The target is ribosome maturation factor RimM from Thermodesulfobacteriota.

Target sequence: MDQSRKIPIGKVARAHGIKGEVKVLPYPLLNFEVITRIPRFYRRLGREDYEILEVEKFRPAPGEGYLFKFKGIDDRDAAEKLHDIELFVNLEDLPPKEENEFYVFELIGLKVILPDGKELGEVVGLMPVGPYELLEVRVEPRKTIYLPMVEDIISEIDLKKGVIYATPPPDLLESQL

Starting binder sequence: MKKYGPLTKEKKENVKKFFYWLKRNGKVKKPLTPEELEAQIEWFAENIDPEEALLRKVRIKKK

The two are predicted to dock like this:
Amino acid sequence: MDQSRKIPIGKVARAHGIKGEVKVLPYPLLNFEVITRIPRFYRRLGREDYEILEVEKFRPAPGEGYLFKFKGIDDRDAAEKLHDIELFVNLEDLPPKEENEFYVFELIGLKVILPDGKELGEVVGLMPVGPYELLEVRVEPRKTIYLPMVEDIISEIDLKKGVIYATPPPDLLESQL
Amino acid sequence: MKKYGPLTKEKKENVKKFFYWLKRNGKVKKPLTPEELEAQIEWFAENIDPEEALLRKVRIKKK
């Protein structure tokens, strides 16, 4: 699993007003309430070079998104320089999640282990389909199978060991291999 | 901004087999028609940047 410490979350749309506020639009599928609990954002200046944007205050924007005031960005000229930048968040600044919740990034790269101890494959993504989330599991270099994230099939996710323990029914597994 | 690539015919077929398996085993609480299911799969593949989806939260679904 790549241990990138920065995850993109959205963009600065444009400056708002004359006191340094900018409108931030999170990317789709991101929980808006998560973004309001982030104390600082980052803009990428280079491969591993980031500028910190500390949150001073925020409020709902007219329409969609949120208006953010960053420390040191105090007028429209400074705010306009942030136009169209992509914002990143440090994983350490993400709000706590519930015990049975997982961010998708935490699941990418985990190994899927069957009850007999055999490694089925590696998680390479998740796909929402109707009311279900499907784990995309790479079982061979060019073969991916799908396992639904339901308690009958996924018995445990151990982030420390980097493992998902799964008991897929034989007919589900055989139909995809 | 990266997007999921288009789903191959094989991946689409595998996703459909999964959904029919779920249906046969009583795991689908709200049925989708095959057309609705395929539309959702295609929408996801065409519109979601995998990096944008990384902060999405998921849960193991209970019975």

All structures and outcomes here were predicted by a model, and none was measured.

## Variant 1: Lys27

Changing the binder's lysine 27 to tyrosine was predicted to stabilize the complex. The starting binder could not be placed reliably, so there were no earlier contacts to compare. The new loop tyrosine lay against target Val150, Glu151 and Asp152, hydrogen-bonding to Asp152 and, through its backbone, to Tyr132. A ring with a polar tip probably suited this partly hydrophobic, partly acidic loop. This variant became the working design.

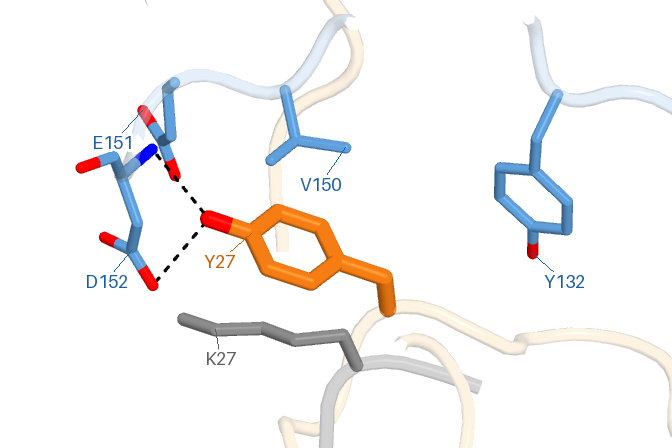
Lysine 27 (gray) to tyrosine (orange), with target Tyr132, Val150, Glu151 and Asp152 (blue). Each close-up shows one of several predicted models, with close polar atoms joined by dashes; the text counts only contacts that most of the models share.

## Variant 2: Gln40

Glutamine 40 to methionine, in the second helix, left predicted stability about the same. Packing against target Val129 and Gly130 replaced a hydrogen bond to the Gly130 backbone, apparently an even trade. Gln40 stayed.

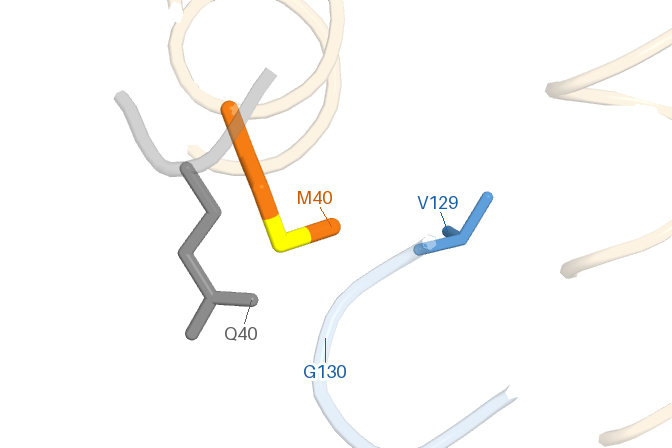
Glutamine 40 to methionine, beside target Val129 and Gly130.

## Variant 3: Lys11

With lysine 11 to glutamine in the first helix, the design was more likely to bind, by the model. A salt bridge to target Glu136 gave way to packing against Tyr146. Elsewhere, binder Phe44, Ile48 and Leu54 picked up hydrophobic contacts, so the benefit may have come from better overall seating. Gln11 was carried forward.

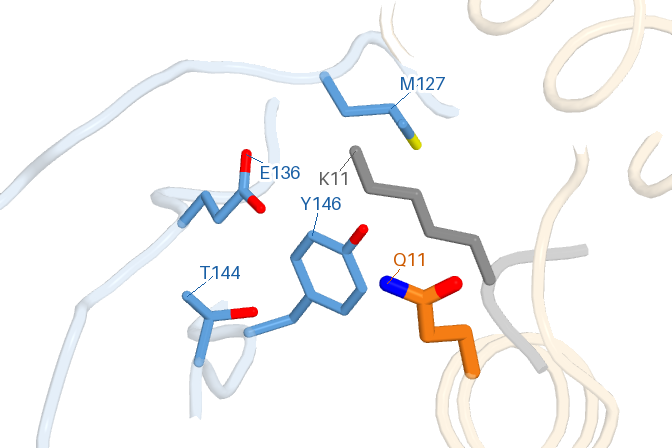
Lysine 11 to glutamine, with target Met127, Glu136, Thr144 and Tyr146.

## Variant 4: Asp49

The loop replacement aspartate 49 to tyrosine made no appreciable difference to predicted binding. Neither side chain kept a lasting contact with the target, which probably explained the indifference. Asp49 remained.

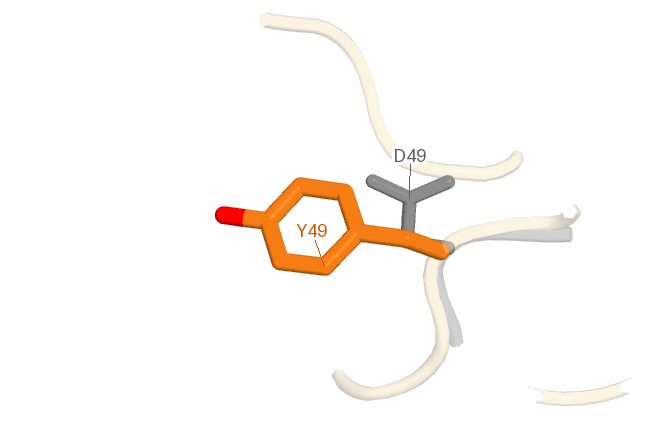
Aspartate 49 to tyrosine, with no target residue near enough to show.

## Variant 5: Val15

Valine 15 to methionine was predicted neither to stabilize nor to destabilize the complex. From the first helix, valine had only grazed target Leu134, whereas methionine rested against both Leu134 and Tyr146. The longer reach brought no evident advantage, and Val15 was retained.

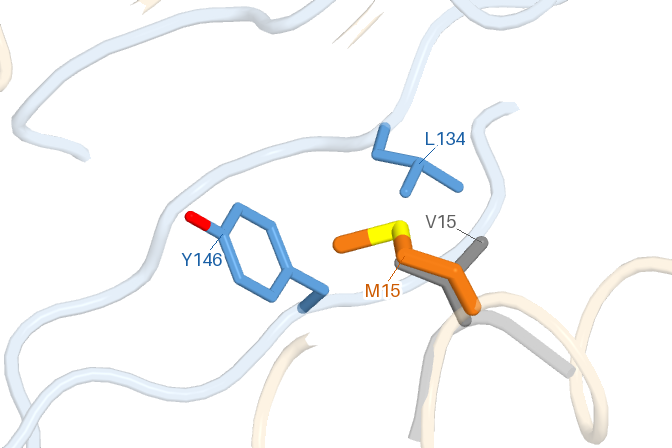
Valine 15 to methionine, near target Leu134 and Tyr146.

## Variant 6: Phe18

Phenylalanine 18 to glycine, also in the first helix, made the design far more likely to bind, by the model. The ring had pressed against target Leu134, Tyr146, Leu172 and Gln176, while glycine only skimmed Leu134, Pro148 and Leu172. However, binder Leu7 now reached target Met127, Glu10 formed a salt bridge with target Lys143, and Gln11 hydrogen-bonded to target Thr144.

Glycine usually weakens a helix, so the gain suggested that the ring had been too bulky to let this segment settle. Gly18 entered the working design.

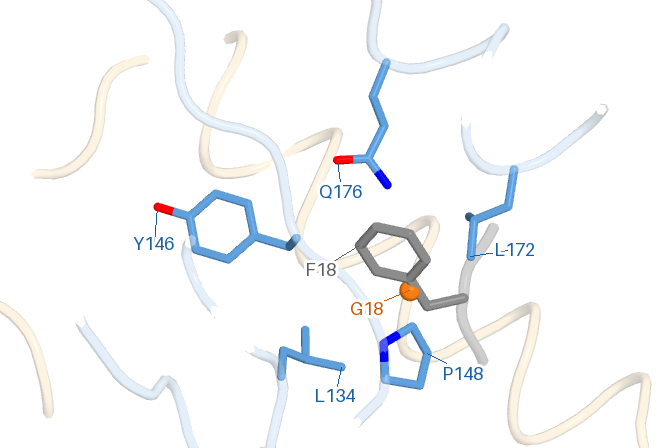
Phenylalanine 18 to glycine, among target Leu134, Tyr146, Pro148, Leu172 and Gln176.

## Variant 7: Lys17

Predicted stability held steady after lysine 17 to threonine. The first-helix lysine had hydrogen-bonded to the backbone of target Ser175, while the shorter threonine merely brushed Leu172, Ser175 and Gln176. That bond seemed dispensable, but the replacement was not adopted.

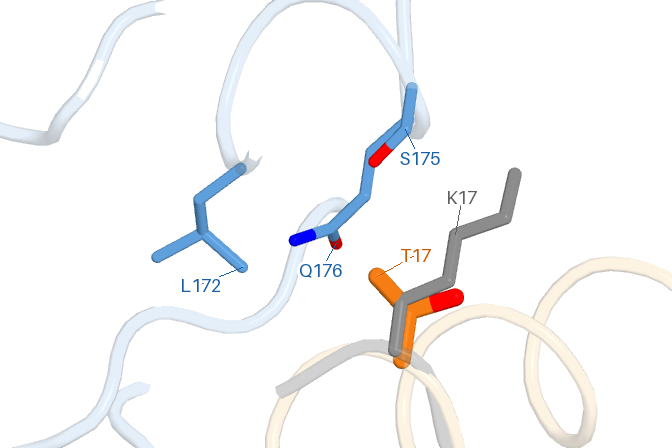
Lysine 17 to threonine, beside target Leu172, Ser175 and Gln176.

## Variant 8: Tyr4

Tyrosine 4 to tryptophan, in the opening loop, left the design about as likely to bind, by the model. Both rings made only glancing contact with target Gly125 and Leu126, and tryptophan's added touch on Glu136 was equally light. Tyr4 stayed.

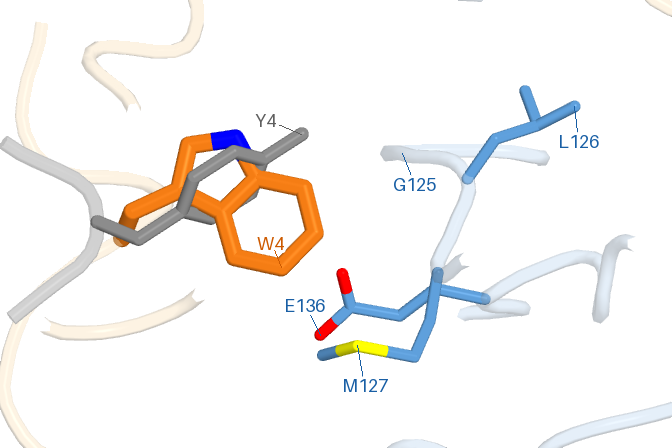
Tyrosine 4 to tryptophan, with target Gly125, Leu126, Met127 and Glu136.

## Variant 9: Arg56

Arginine 56 to tyrosine, in the binder's tail, was neutral for predicted stability. The salt bridge to target Glu133 became a hydrogen bond with added packing, while contact with Leu29 and backbone pairing with Val104 survived. Those shared features may have mattered more than charge. The working design kept Arg56.

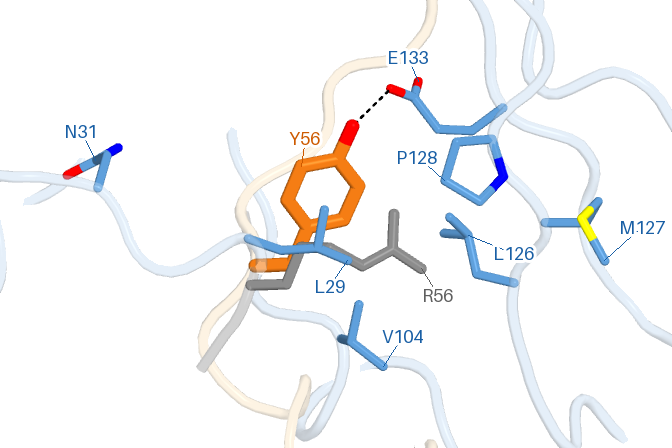
Arginine 56 to tyrosine, near target Leu29, Val104, Leu126 and Glu133.

## Variant 10: Gly18

By the model, glycine 18 to valine made binding no more or less likely. Valine fitted against target Leu134, Tyr146, Pro148 and Leu172, a patch that glycine had hardly reached. The site evidently had room for a modest side chain, consistent with phenylalanine having been too large. Gly18 remained.

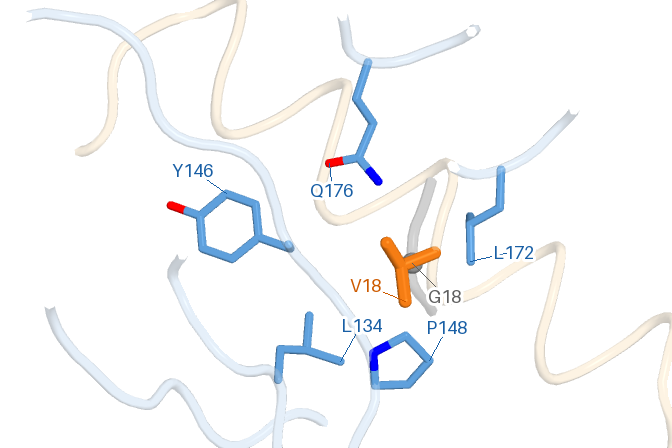
Glycine 18 to valine, among target Leu134, Tyr146, Pro148 and Leu172.

## Variant 11: Val58

The tail replacement valine 58 to leucine had no clear effect on predicted stability. Leucine kept the backbone bond to target Phe102 and contacts with Glu133 and Met149, but exchanged packing against Phe102 for Val104 and Leu126. Either hydrophobic side chain seemed adequate, and Val58 stayed.

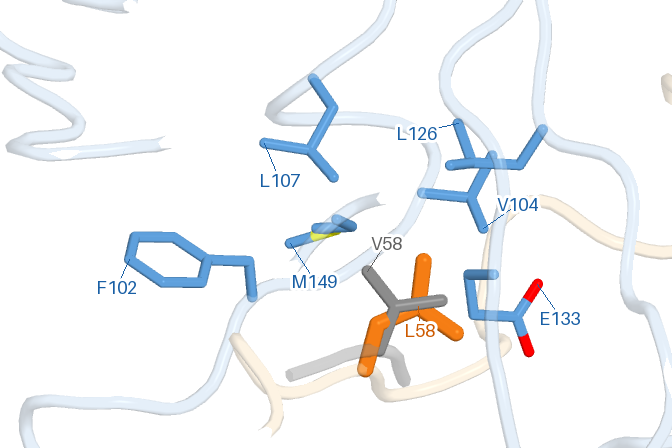
Valine 58 to leucine, with target Phe102, Val104, Leu126, Glu133 and Met149.

## Variant 12: Arg59

After arginine 59 to methionine, the modelled complex was about as stable as before. This tail position lost its salt bridge to target Glu101 but still lay against that residue, and now against Asn100 too, suggesting that the charge was not essential. Arg59 was retained.

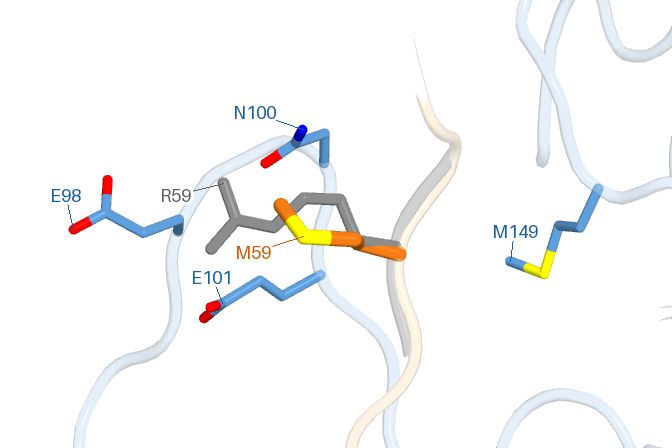
Arginine 59 to methionine, beside target Asn100 and Glu101.

## Variant 13: Leu22

Leucine 22 to arginine, in the first helix, was predicted to destabilize the complex. Leucine had nestled against target Tyr132 and Pro148. Arginine kept these contacts, added Leu134 and Val150, and hydrogen-bonded to the backbones of Val129 and Glu133, but binder Tyr27 and Gln40 lost contacts nearby. A long, charged side chain in this hydrophobic patch probably cost more than its new bonds repaid. Leu22 stayed.

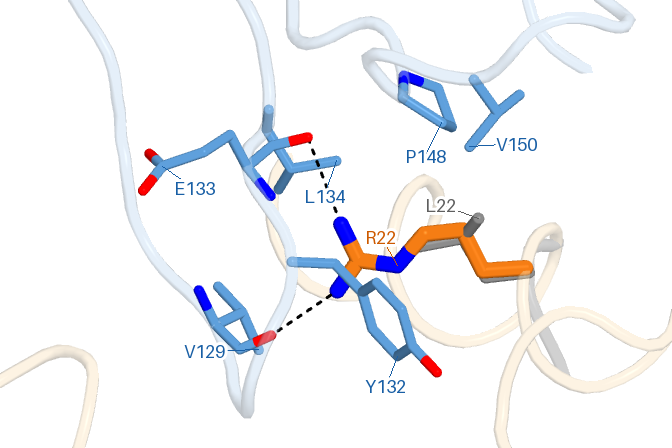
Leucine 22 to arginine, with target Val129, Tyr132, Glu133, Leu134, Pro148 and Val150.

## Variant 14: Phe44

Phenylalanine 44 to leucine made the design less likely to bind, by the model. From the second helix, the ring had spanned target Leu29, Met127 and Pro128, whereas leucine reached only Pro128. The smaller side chain apparently covered too little of this hydrophobic surface, and Phe44 was kept.

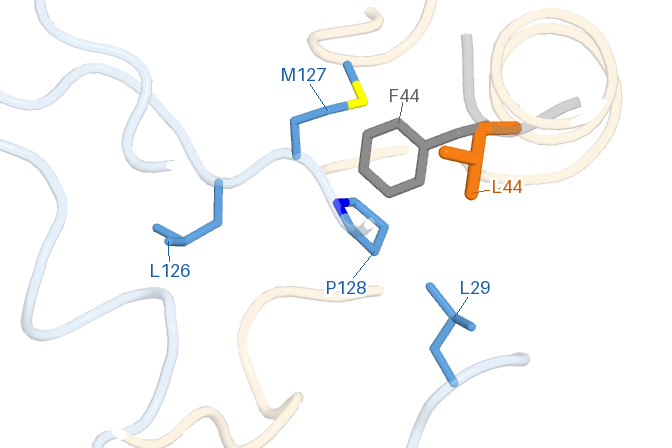
Phenylalanine 44 to leucine, near target Leu29, Leu126, Met127 and Pro128.

## Variant 15: Glu52 and Leu55

Together, glutamate 52 to alanine and leucine 55 to alanine, both in the third helix, were predicted to stabilize the complex. Glu52 had sat near the like-charged target Glu86. Ala52 removed that pairing, kept contact with target Tyr27 and added Pro8. Leu55 had touched target Ile7, Ile9, Leu94 and Phe105, of which Ala55 retained only Leu94.

Reduced repulsion or alanine's preference for helices may have helped, but neither replacement was tested alone. Both joined the working design.

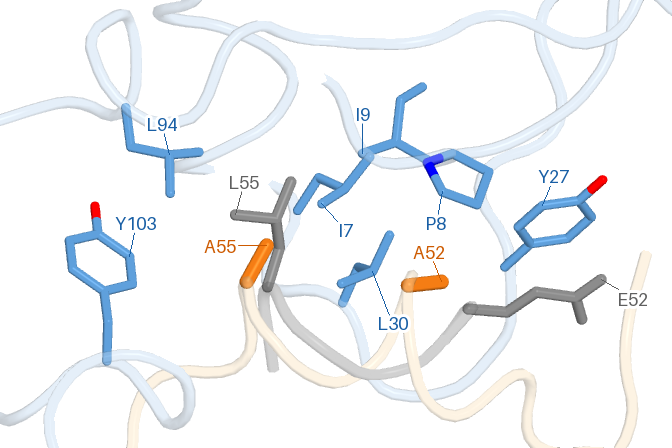
Glutamate 52 to alanine and leucine 55 to alanine, with target Ile7, Pro8, Ile9, Tyr27 and Leu94.

## Variant 16: Arg56

Arginine 56 to valine left the predicted likelihood of binding essentially unchanged. Valine gave up the salt bridge to target Glu133 but, like tyrosine earlier, preserved the Leu29 contact and backbone pairing with Val104. Binder Lys61 formed its own bridge to Glu133, possibly compensating. Arg56 remained.

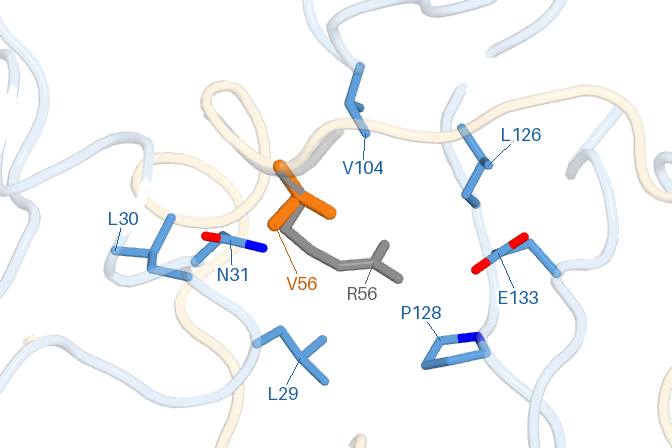
Arginine 56 to valine, beside target Leu29, Val104 and Glu133.

## What the predictions favored

Variant 15 was the best overall, carrying Gln11, Gly18, Tyr27, Ala52 and Ala55. It had a confidently predicted interface and was far more likely to bind than the starting design, by the model.

Final binder sequence: MKKYGPLTKEQKENVKKGFYWLKRNGYVKKPLTPEELEAQIEWFAENIDPEAALARKVRIKKK

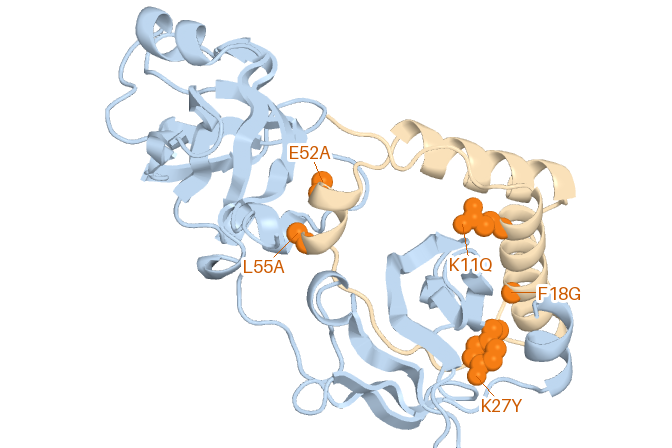
The final complex, with the target pale blue, the binder pale orange and side chains that differ from the start as orange spheres.

The predictions favored hydrophobic side chains sized to RimM's surface: leucine at binder position 22 against target Tyr132 and Pro148, phenylalanine at 44 over Met127 and Pro128, and glycine or valine at 18. Binder Trp21 also covered a hydrophobic patch around target Pro148 and Leu172, although it was never varied. Tyrosine was preferred to lysine at 27, where it bonded to target Asp152, and glutamine to lysine at 11, beside target Thr144 and Tyr146. Alanines at 52 and 55 were favored as a pair.

Binder positions 54, 56, 58 and 61 paired their backbones with the target's. The replacements tried at 56 and 58 preserved this pairing and were tolerated, suggesting some freedom of side chain there.

The choices to avoid, by the model, were a bulky ring at 18, arginine at 22 and shrinking the ring at 44 to leucine. Extra contacts at a single position were a poor guide, and how the rest of the binder settled seemed to matter as well.